Interviewer: What is the target, and where does the antibody meet it?

Designer: It is a bacterial coiled coil domain-containing protein. The modelled site is mostly helical, joining a stretch near the N-terminus with a later one rich in acidic residues.

Interviewer: The target sequence is: MSTKEAYKQKIEAEIELAQAKLAELRAEAKSSAADTRIKYDKQIGELEQKVDTAKAKMGELAEASEDAWEDLKDSAEDAWDSLSSAVRDAAAKLKDKFKG

The starting antibody Fv is: VH: QVQLLESGGGLVQPGRSLRLSCAASGFTLSNQRMHWVRQPPGKGLEWVSGSNGKTGRTVYADSVKGRFTISRDSAKNSLHLQMNSLRVEDTALYYCAKLTVRRSRYGIGSRYFDIWGQGTMVTVSS VL: AIRMTQSPSSLSASVGDRVTITCRASQSVVELLNWYQQKPGKAPNLLIYAASNLQSGVPSRFSGSGSGTDFTLTISSLQPEDFATYYCQQYFFRPYTFGGGTKVEIK

Predicted structure:
């Protein structure tokens, strides 16, 4: 398996985790009072934006020349770290809201 | 000769702040990938934070995100780590290290820490 | 984050012994793995990059192998100066995590 293919598989897995958290957030928002729903909607929007950015960076990296690849990796990793952080934030929000 | 020299460590109480410095000699930091890596006494290495001098991008381990800030002083050729809201688990020897990217034909480049300082000790204790 | 697990955590060996240290990643890191040596009171030094490539100046008794999730550092004939702690580190995906270390002690 090439390194580029391994990165593609890795970030696709991160995107799947984010989409699972989006589904959870949307369900919680749907069942929440208006003030709490606004907080979930904000979290949903932020996570959606991070998913889109991560997908775009994966596409850029897949098309990069060998000379550009290492510099683009740094930029792509920033987008991927941001996605991973957003997933953790969403998980914390879901856990916090379930504490009675 | 290429060297990194850390300073600014000390004994502090939980909740307090410290600022670490790393002076580079024999090379210019401005376009390098510089990092902080820490080692609790008797334990292993843990990556803390990184700065890409070429892009200005900074990154943090989850355990320090929001509390620590990495920065540079190009005029002094130095790297810094502002550590706020310190906790007992932040107790460690803090290394400054240079991440080198070795490019390769048809393959991915290699990335490794090839230049390290001697470290500066941070002890967080009541 | 990609968890790196080293084994053993420590070992005792005699000069001349063949020593094998393993490192396991929680997910594939392809071949994007480094090995460092750290002597007491000193900063780490790079031994191996990209799983199997010796850094300049590193003795040929050190070798690295593996890909994917399982990696090995081998010292073919242990020398007195090799008593140290060894760390693996992946650089496939940030954060670039280290293993917990393997302390090699003189028997």
């Amino acid at each position: 398996m090439s390194t580029k293919e391994a990165y593609k598989q890795k970030i696709e897995a991160e995107i799947e985790l984010a989409q699972a958290k989006l589904a959870e957030l949307r369900a919680e928002a749907k069942s929440s009072a208006a003030d709490t729903r606004i907080k979930y909607d904000k979290q949903i929007g932020e996570l959606e934006q991070k998913v889109d950015t991560a997908k775009a960076k994966m596409g850029e990296l897949a098309e990069a020349s060998e000379d550009a690849w290492e510099d683009l990796k740094d930029s792509a990793e920033d987008a991927w770290d941001s996605l991973s952080s957003a997933v953790r934030d969403a998980a914390a929000k879901l856990k916090d809201k379930f504490k009675g | 000769q290429v060297q990194l020299l850390e300073s600014g460590g000390g004994l502090v109480q939980p909740g307090r702040s410290l600022r670490l410095s790393c002076a580079a000699s024999g090379f210019t930091l401005s376009n390098q990938r510089m990092h902080w890596v820490r080692q609790p006494p008797g334990k292993g290495l843990e990556w803390v934070s990184g700065s890409n001098g070429k892009t200005g991008r900074t990154v943090y381990a989850d355990s320090v995100k929001g509390r620590f800030t990495i920065s540079r002083d190009s005029a002094k050729n130095s790297l810094h780590l502002q550590m706020n809201s310190l906790r007992v688990e932040d107790t460690a020897l803090y290394y400054c290290a240079k991440l080198t990217v070795r490019r390769s034909r048809y393959g991915i480049g290699s990335r490794y820490f090839d230049i390290w300082g001697q470290g500066t000790m941070v002890t967080v204790s009541s | 984050a990609i968890r790196m697990t080293q084994s053993p955590s420590s070992l005792s060996a005699s000069v001349g012994d063949r020593v094998t240290i393993t490192c396991r990643a929680s997910q594939s890191v392809v071949e994007l793995l480094n090995w460092y040596q750290q002597k007491p009171g000193k900063a780490p030094n790079l031994l191996i990059y990209a799983a199997s490539n010796l850094q300049s100046g590193v003795p040929s008794r050190f070798s690295g192998s593996g890909s994917g999730t399982d990696f090995t550092l081998t010292i073919s004939s242990l020398q007195p100066e090799d008593f140290a702690t060894y760390y693996c580190q992946q650089y496939f995906f940030r954060p670039y995590t280290f293993g917990g270390g393997t302390k090699v002690e003189i028997k």

How do we tell their residues apart?

Designer: Binder residues carry HC or LC, for heavy or light chain, and the rest are the target's. Numbering is sequential along each chain. All structures and binding effects here are computed rather than measured, and may be mistaken.

Interviewer: The first candidate is LC F92E, in CDR-L3, where the phenylalanine rests against A6, Y7 and K10. What happens?

Designer: It ranks worse. The glutamate touches only T3, and HC I108 loses its packing against that residue. A carboxylate is probably a poor replacement for a broad ring on this patch.

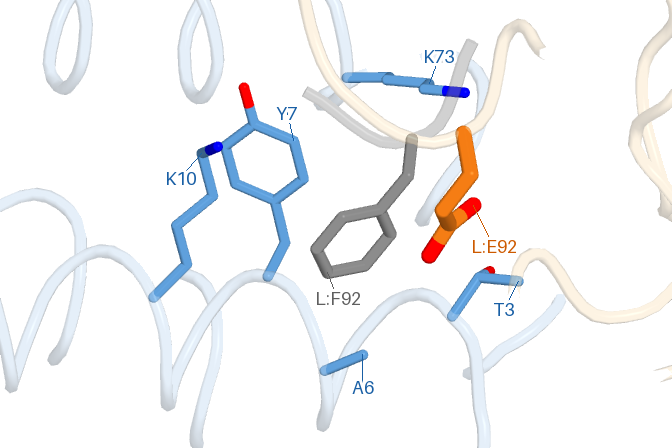
LC F92E is shown near T3, A6, Y7 and K10, with the old side chain gray, the new one orange and target residues blue. Dashes in these pictures mark polar contacts in a single prediction; the discussion ignores those that don't recur across predictions.

Interviewer: What about LC R94Y? The arginine lies against E77 and forms salt bridges with E77 and D81.

Designer: That is a large predicted loss, and the tyrosine cannot be placed reliably. These two acids likely need a positive partner.

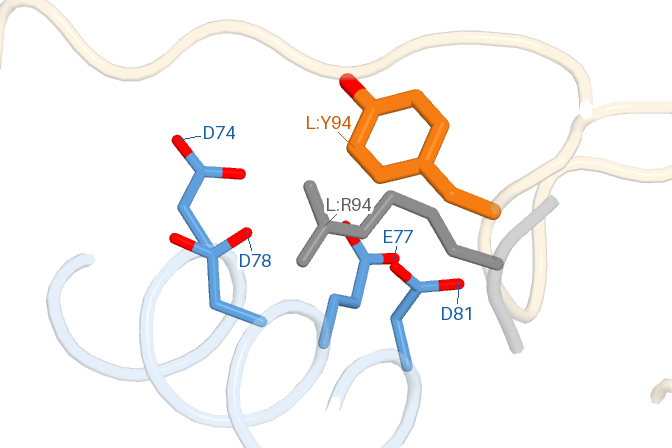
LC R94Y is shown with target D74, E77, D78 and D81.

Interviewer: And LC F92S, again replacing the ring over A6, Y7 and K10?

Designer: It is predicted to destabilize the complex. Its geometry is uncertain, but serine is presumably too small and polar to cover that surface.

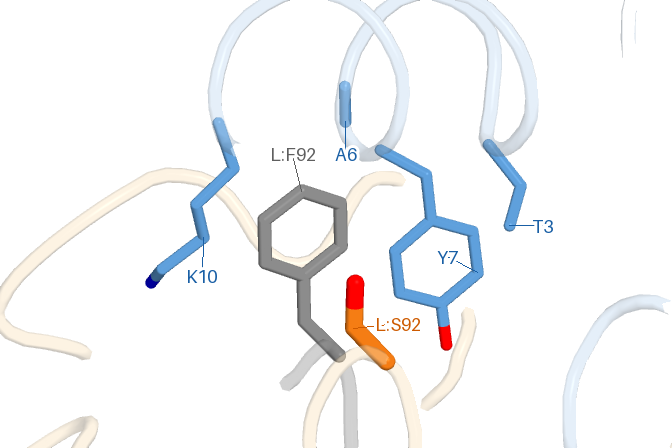
LC F92S appears beside target T3, A6, Y7 and K10.

Interviewer: Next is HC Y106W/LC F92W. The tyrosine, in CDR-H3, only grazes E66, while the phenylalanine covers A6, Y7 and K10.

Designer: The pair ranks about the same and is not kept. HC W106 brushes S2, and LC W92 retains all three contacts, adding a backbone hydrogen bond to K73. Elsewhere, new contacts with D71 and S75 appear as salt bridges to D71 and R88 disappear. Another aromatic seems tolerable at LC 92, though it is not tested alone.

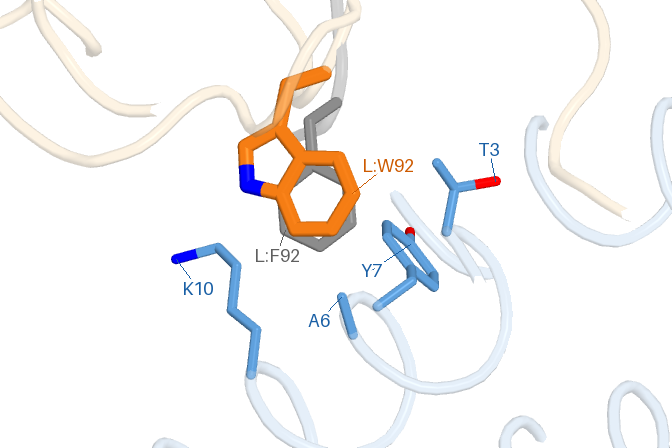
LC F92W is drawn with target T3, A6, Y7 and K10.

Interviewer: How does HC K54N fare? That CDR-H2 lysine hardly reaches D71.

Designer: It is predicted to be harmless but no help, so the lysine stays. The asparagine finds no lasting partner, while HC K65 gains a hydrogen bond to S85. There was probably little to lose.

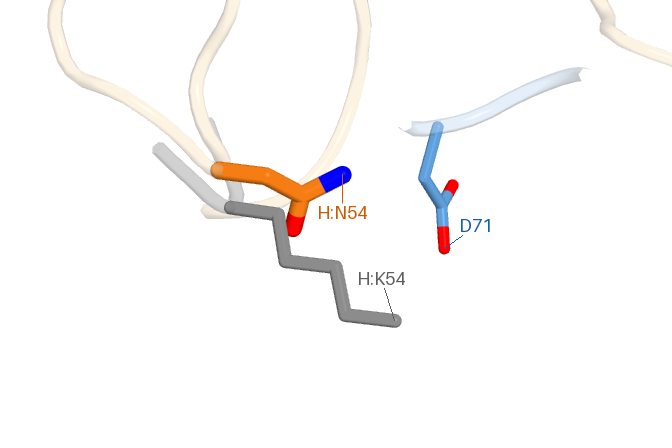
HC K54N is shown near target D71.

Interviewer: Consider LC F92R/LC F93W. The first ring contacts A6, Y7 and K10, and the second Y7, K10 and W80.

Designer: Together they are predicted to diminish binding sharply. Neither new residue has a dependable position. Arginine might repel K10, or tryptophan might crowd the site, but their effects cannot be separated.

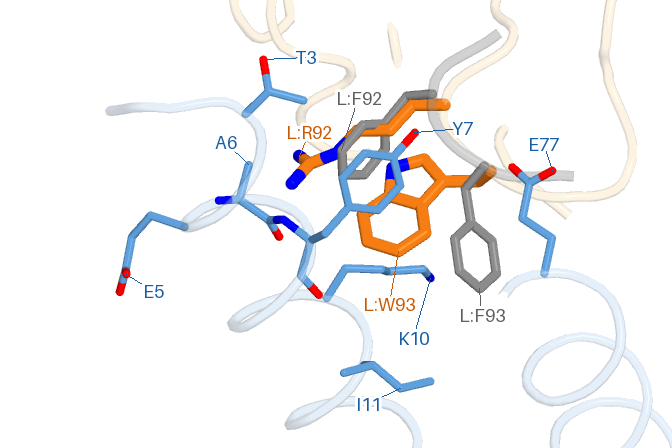
LC F92R/LC F93W is overlaid on the earlier design's pose, near target A6, Y7, K10, I11 and E77.

Interviewer: What does LC R94V do, in place of the arginine that pairs with E77 and D81?

Designer: It ranks far worse, with no trustworthy placement. Since an aromatic and a small aliphatic residue both fare badly, the missing charge is the likely common cause.

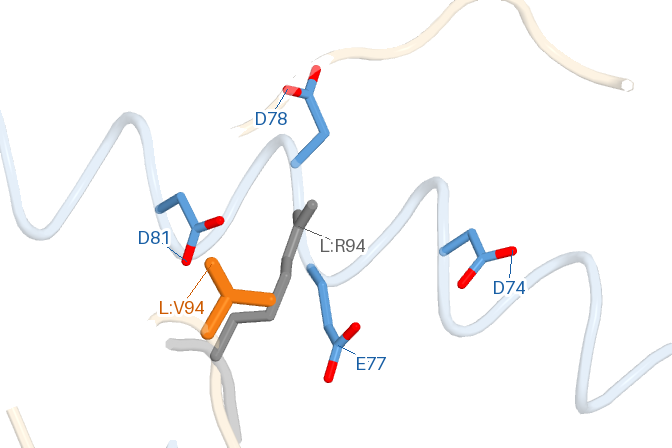
LC R94V is overlaid on the earlier design's pose, beside target D74, E77, D78 and D81.

Interviewer: And LC Y91N? The tyrosine makes a backbone hydrogen bond to K73.

Designer: This is a predicted gain, and it becomes the working design. The asparagine has no steady target contact, but HC I108 gains packing against K4 and Y7 and a backbone hydrogen bond to T3. Some contacts go, including the HC R103 salt bridge to D71. The benefit may be indirect, with a smaller residue letting CDR-H3 settle differently.

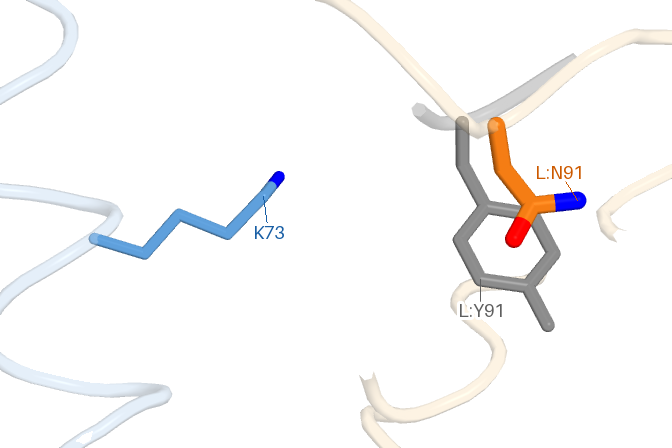
LC Y91N is shown with target K73.

Interviewer: On that background comes HC V101A/LC F93L. The CDR-H3 valine touches E70, and the phenylalanine now meets Y7, K10 and I11.

Designer: The pair is predicted to stabilize the complex, and both are carried forward. Alanine still touches E70, and leucine fits against Y7, K10 and W80. The E70 salt bridge passes from HC R111 to HC R33, HC R111 packs against K73 without the earlier close approach of like charges, and LC N91 gains a backbone hydrogen bond to K73. Smaller side chains may ease the fit, but neither substitution can take the credit alone.

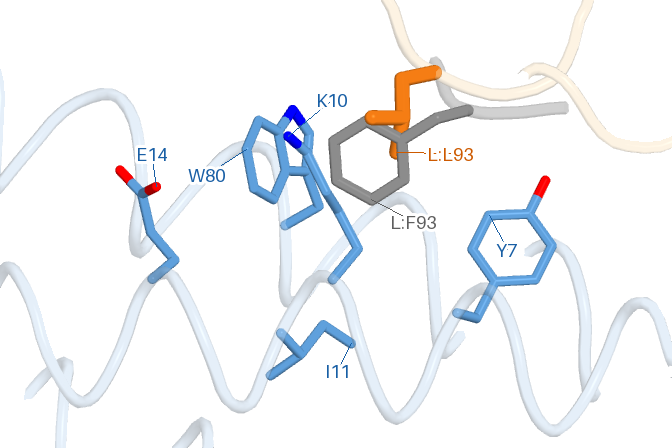
LC F93L appears among target Y7, K10, I11, E14 and W80.

Interviewer: What about HC R111Q, in CDR-H3? The arginine hydrogen-bonds to the E70 backbone, leans on K73 and forms a salt bridge with D74.

Designer: It is predicted to boost binding and joins the working design. Glutamine keeps the K73 packing and hydrogen-bonds to D74. LC N91 adds another hydrogen bond to K73, while HC R33 loses its E70 bridge and packs against D74. A neutral amide plausibly serves the acid without putting a positive charge beside the lysine.

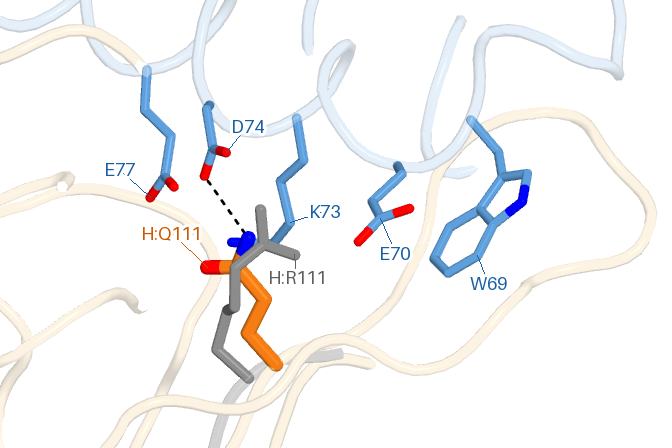
HC R111Q is drawn with target W69, E70, K73, D74 and E77.

Interviewer: How about LC F92I? The ring now sits on A6 and Y7, with a backbone hydrogen bond to Y7.

Designer: That is predicted to be harmful. Isoleucine keeps both Y7 contacts and reaches K10, but leaves A6. LC L32 also loses Y7, and LC N91 loses a bond to K73. Hydrophobicity alone seems insufficient without the flat aromatic shape.

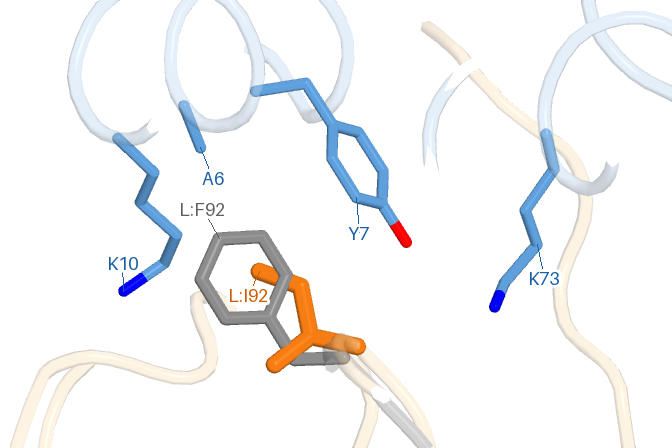
LC F92I is shown beside target A6, Y7, K10 and K73.

Interviewer: And HC R57K? This CDR-H2 arginine both packs against D78 and forms a salt bridge with it.

Designer: The ranking is essentially unchanged, and arginine stays. Lysine keeps the packing without the bridge, suggesting that this ion pair contributes little.

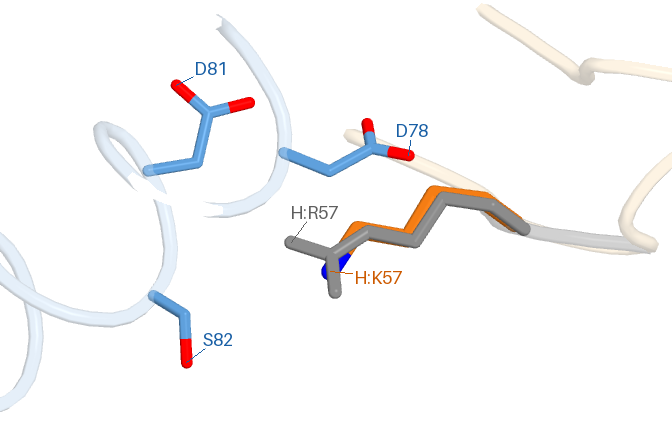
HC R57K appears with target D78, D81 and S82.

Interviewer: Then HC I108V, where the CDR-H3 isoleucine nestles against T3, K4, L72 and K73?

Designer: It is predicted to be neutral and is not adopted. Valine only skims T3 and W69, so the contacts do not explain why it holds level.

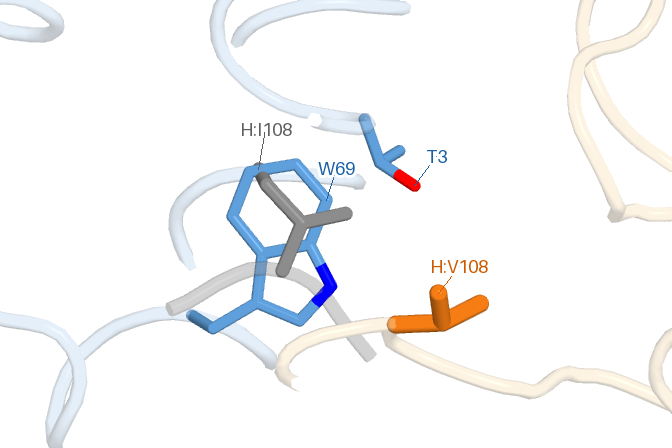
HC I108V is shown near target T3 and W69, with the old binder overlaid on the new pose.

Interviewer: Take HC Q111V/LC Q27H. The first glutamine contacts K73 and hydrogen-bonds to D74, and the second, in CDR-L1, hydrogen-bonds to K10.

Designer: The predicted loss is large. Valine keeps only the K73 packing, histidine scarcely reaches K10, and LC N91 loses a bond to K73. The missing hydrogen bonds probably matter, although either substitution could dominate.

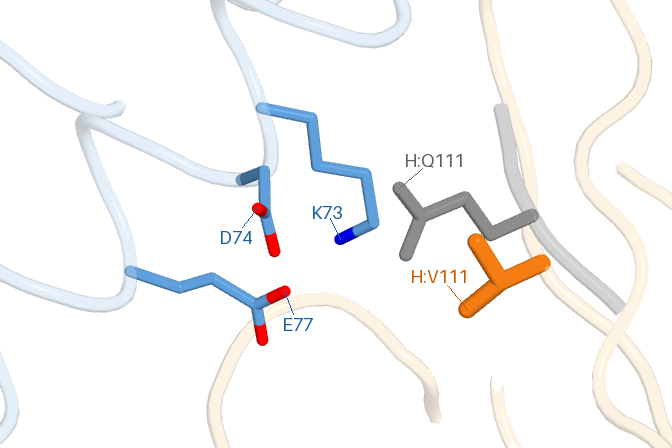
HC Q111V is drawn beside target K73, D74 and E77.

Interviewer: What of HC V59I/LC L93F? The CDR-H2 valine just brushes D81, and the leucine contacts Y7, K10 and W80.

Designer: This candidate ranks far worse. Isoleucine makes no stable contact, while phenylalanine keeps the leucine's partners and adds E77. Other contacts shift, with HC R33, HC R57 and HC Q111 losing packing against D74, D78 and K73, respectively. Added bulk may displace the heavy chain, but which substitution is responsible is unresolved.

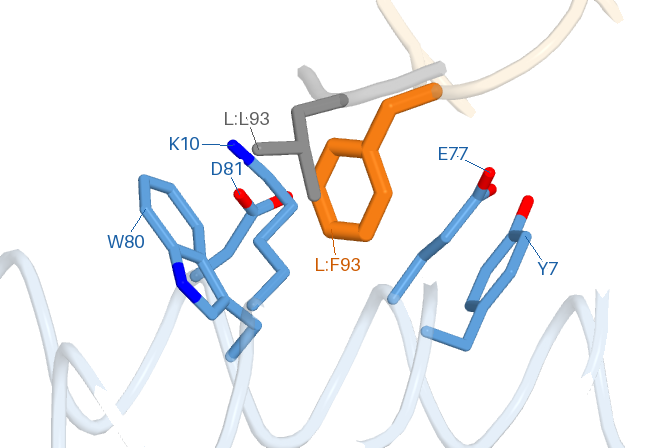
LC L93F appears among target Y7, K10, E77, W80 and D81.

Interviewer: Which design comes out best overall?

Designer: The one carrying HC V101A/HC R111Q/LC Y91N/LC F93L. It ranks far better than the start, with moderate confidence in its predicted interface. Its sequence is: VH: QVQLLESGGGLVQPGRSLRLSCAASGFTLSNQRMHWVRQPPGKGLEWVSGSNGKTGRTVYADSVKGRFTISRDSAKNSLHLQMNSLRVEDTALYYCAKLTARRSRYGIGSQYFDIWGQGTMVTVSS VL: AIRMTQSPSSLSASVGDRVTITCRASQSVVELLNWYQQKPGKAPNLLIYAASNLQSGVPSRFSGSGSGTDFTLTISSLQPEDFATYYCQQNFLRPYTFGGGTKVEIK

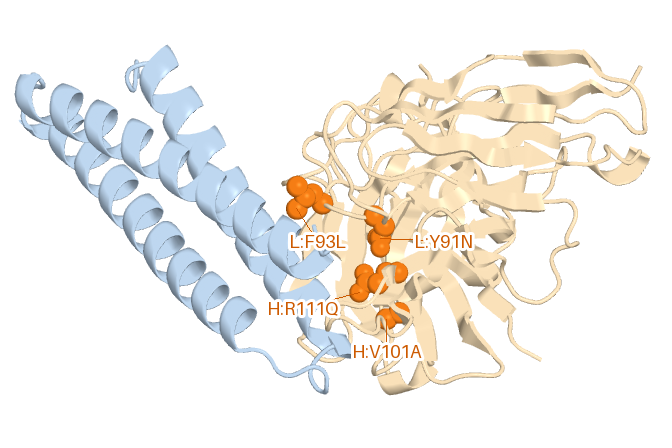
The whole final complex is shown with the target pale blue, the binder pale orange and side chains that differ from the start as orange spheres.

Interviewer: So what does this target want from a binder?

Designer: The predictions favor a CDR-L3 that spans both parts of the site: an aromatic at LC 92 against A6 and Y7, arginine at LC 94 for E77, D78 and D81, and a small polar asparagine at LC 91 beside K73. Leucine at LC 93 and alanine at HC 101 are favored as a pair.

On the heavy chain, they favor a neutral hydrogen-bonding side chain at HC 111, between K73 and D74. HC R33 and HC N52 also hold D74, though neither is varied, while HC 54, HC 57 and HC 108 tolerate modest changes.

They argue against losing the ring at LC 92 or the charge at LC 94, replacing both glutamines at HC 111 and LC 27, and enlarging HC 59 and LC 93 together.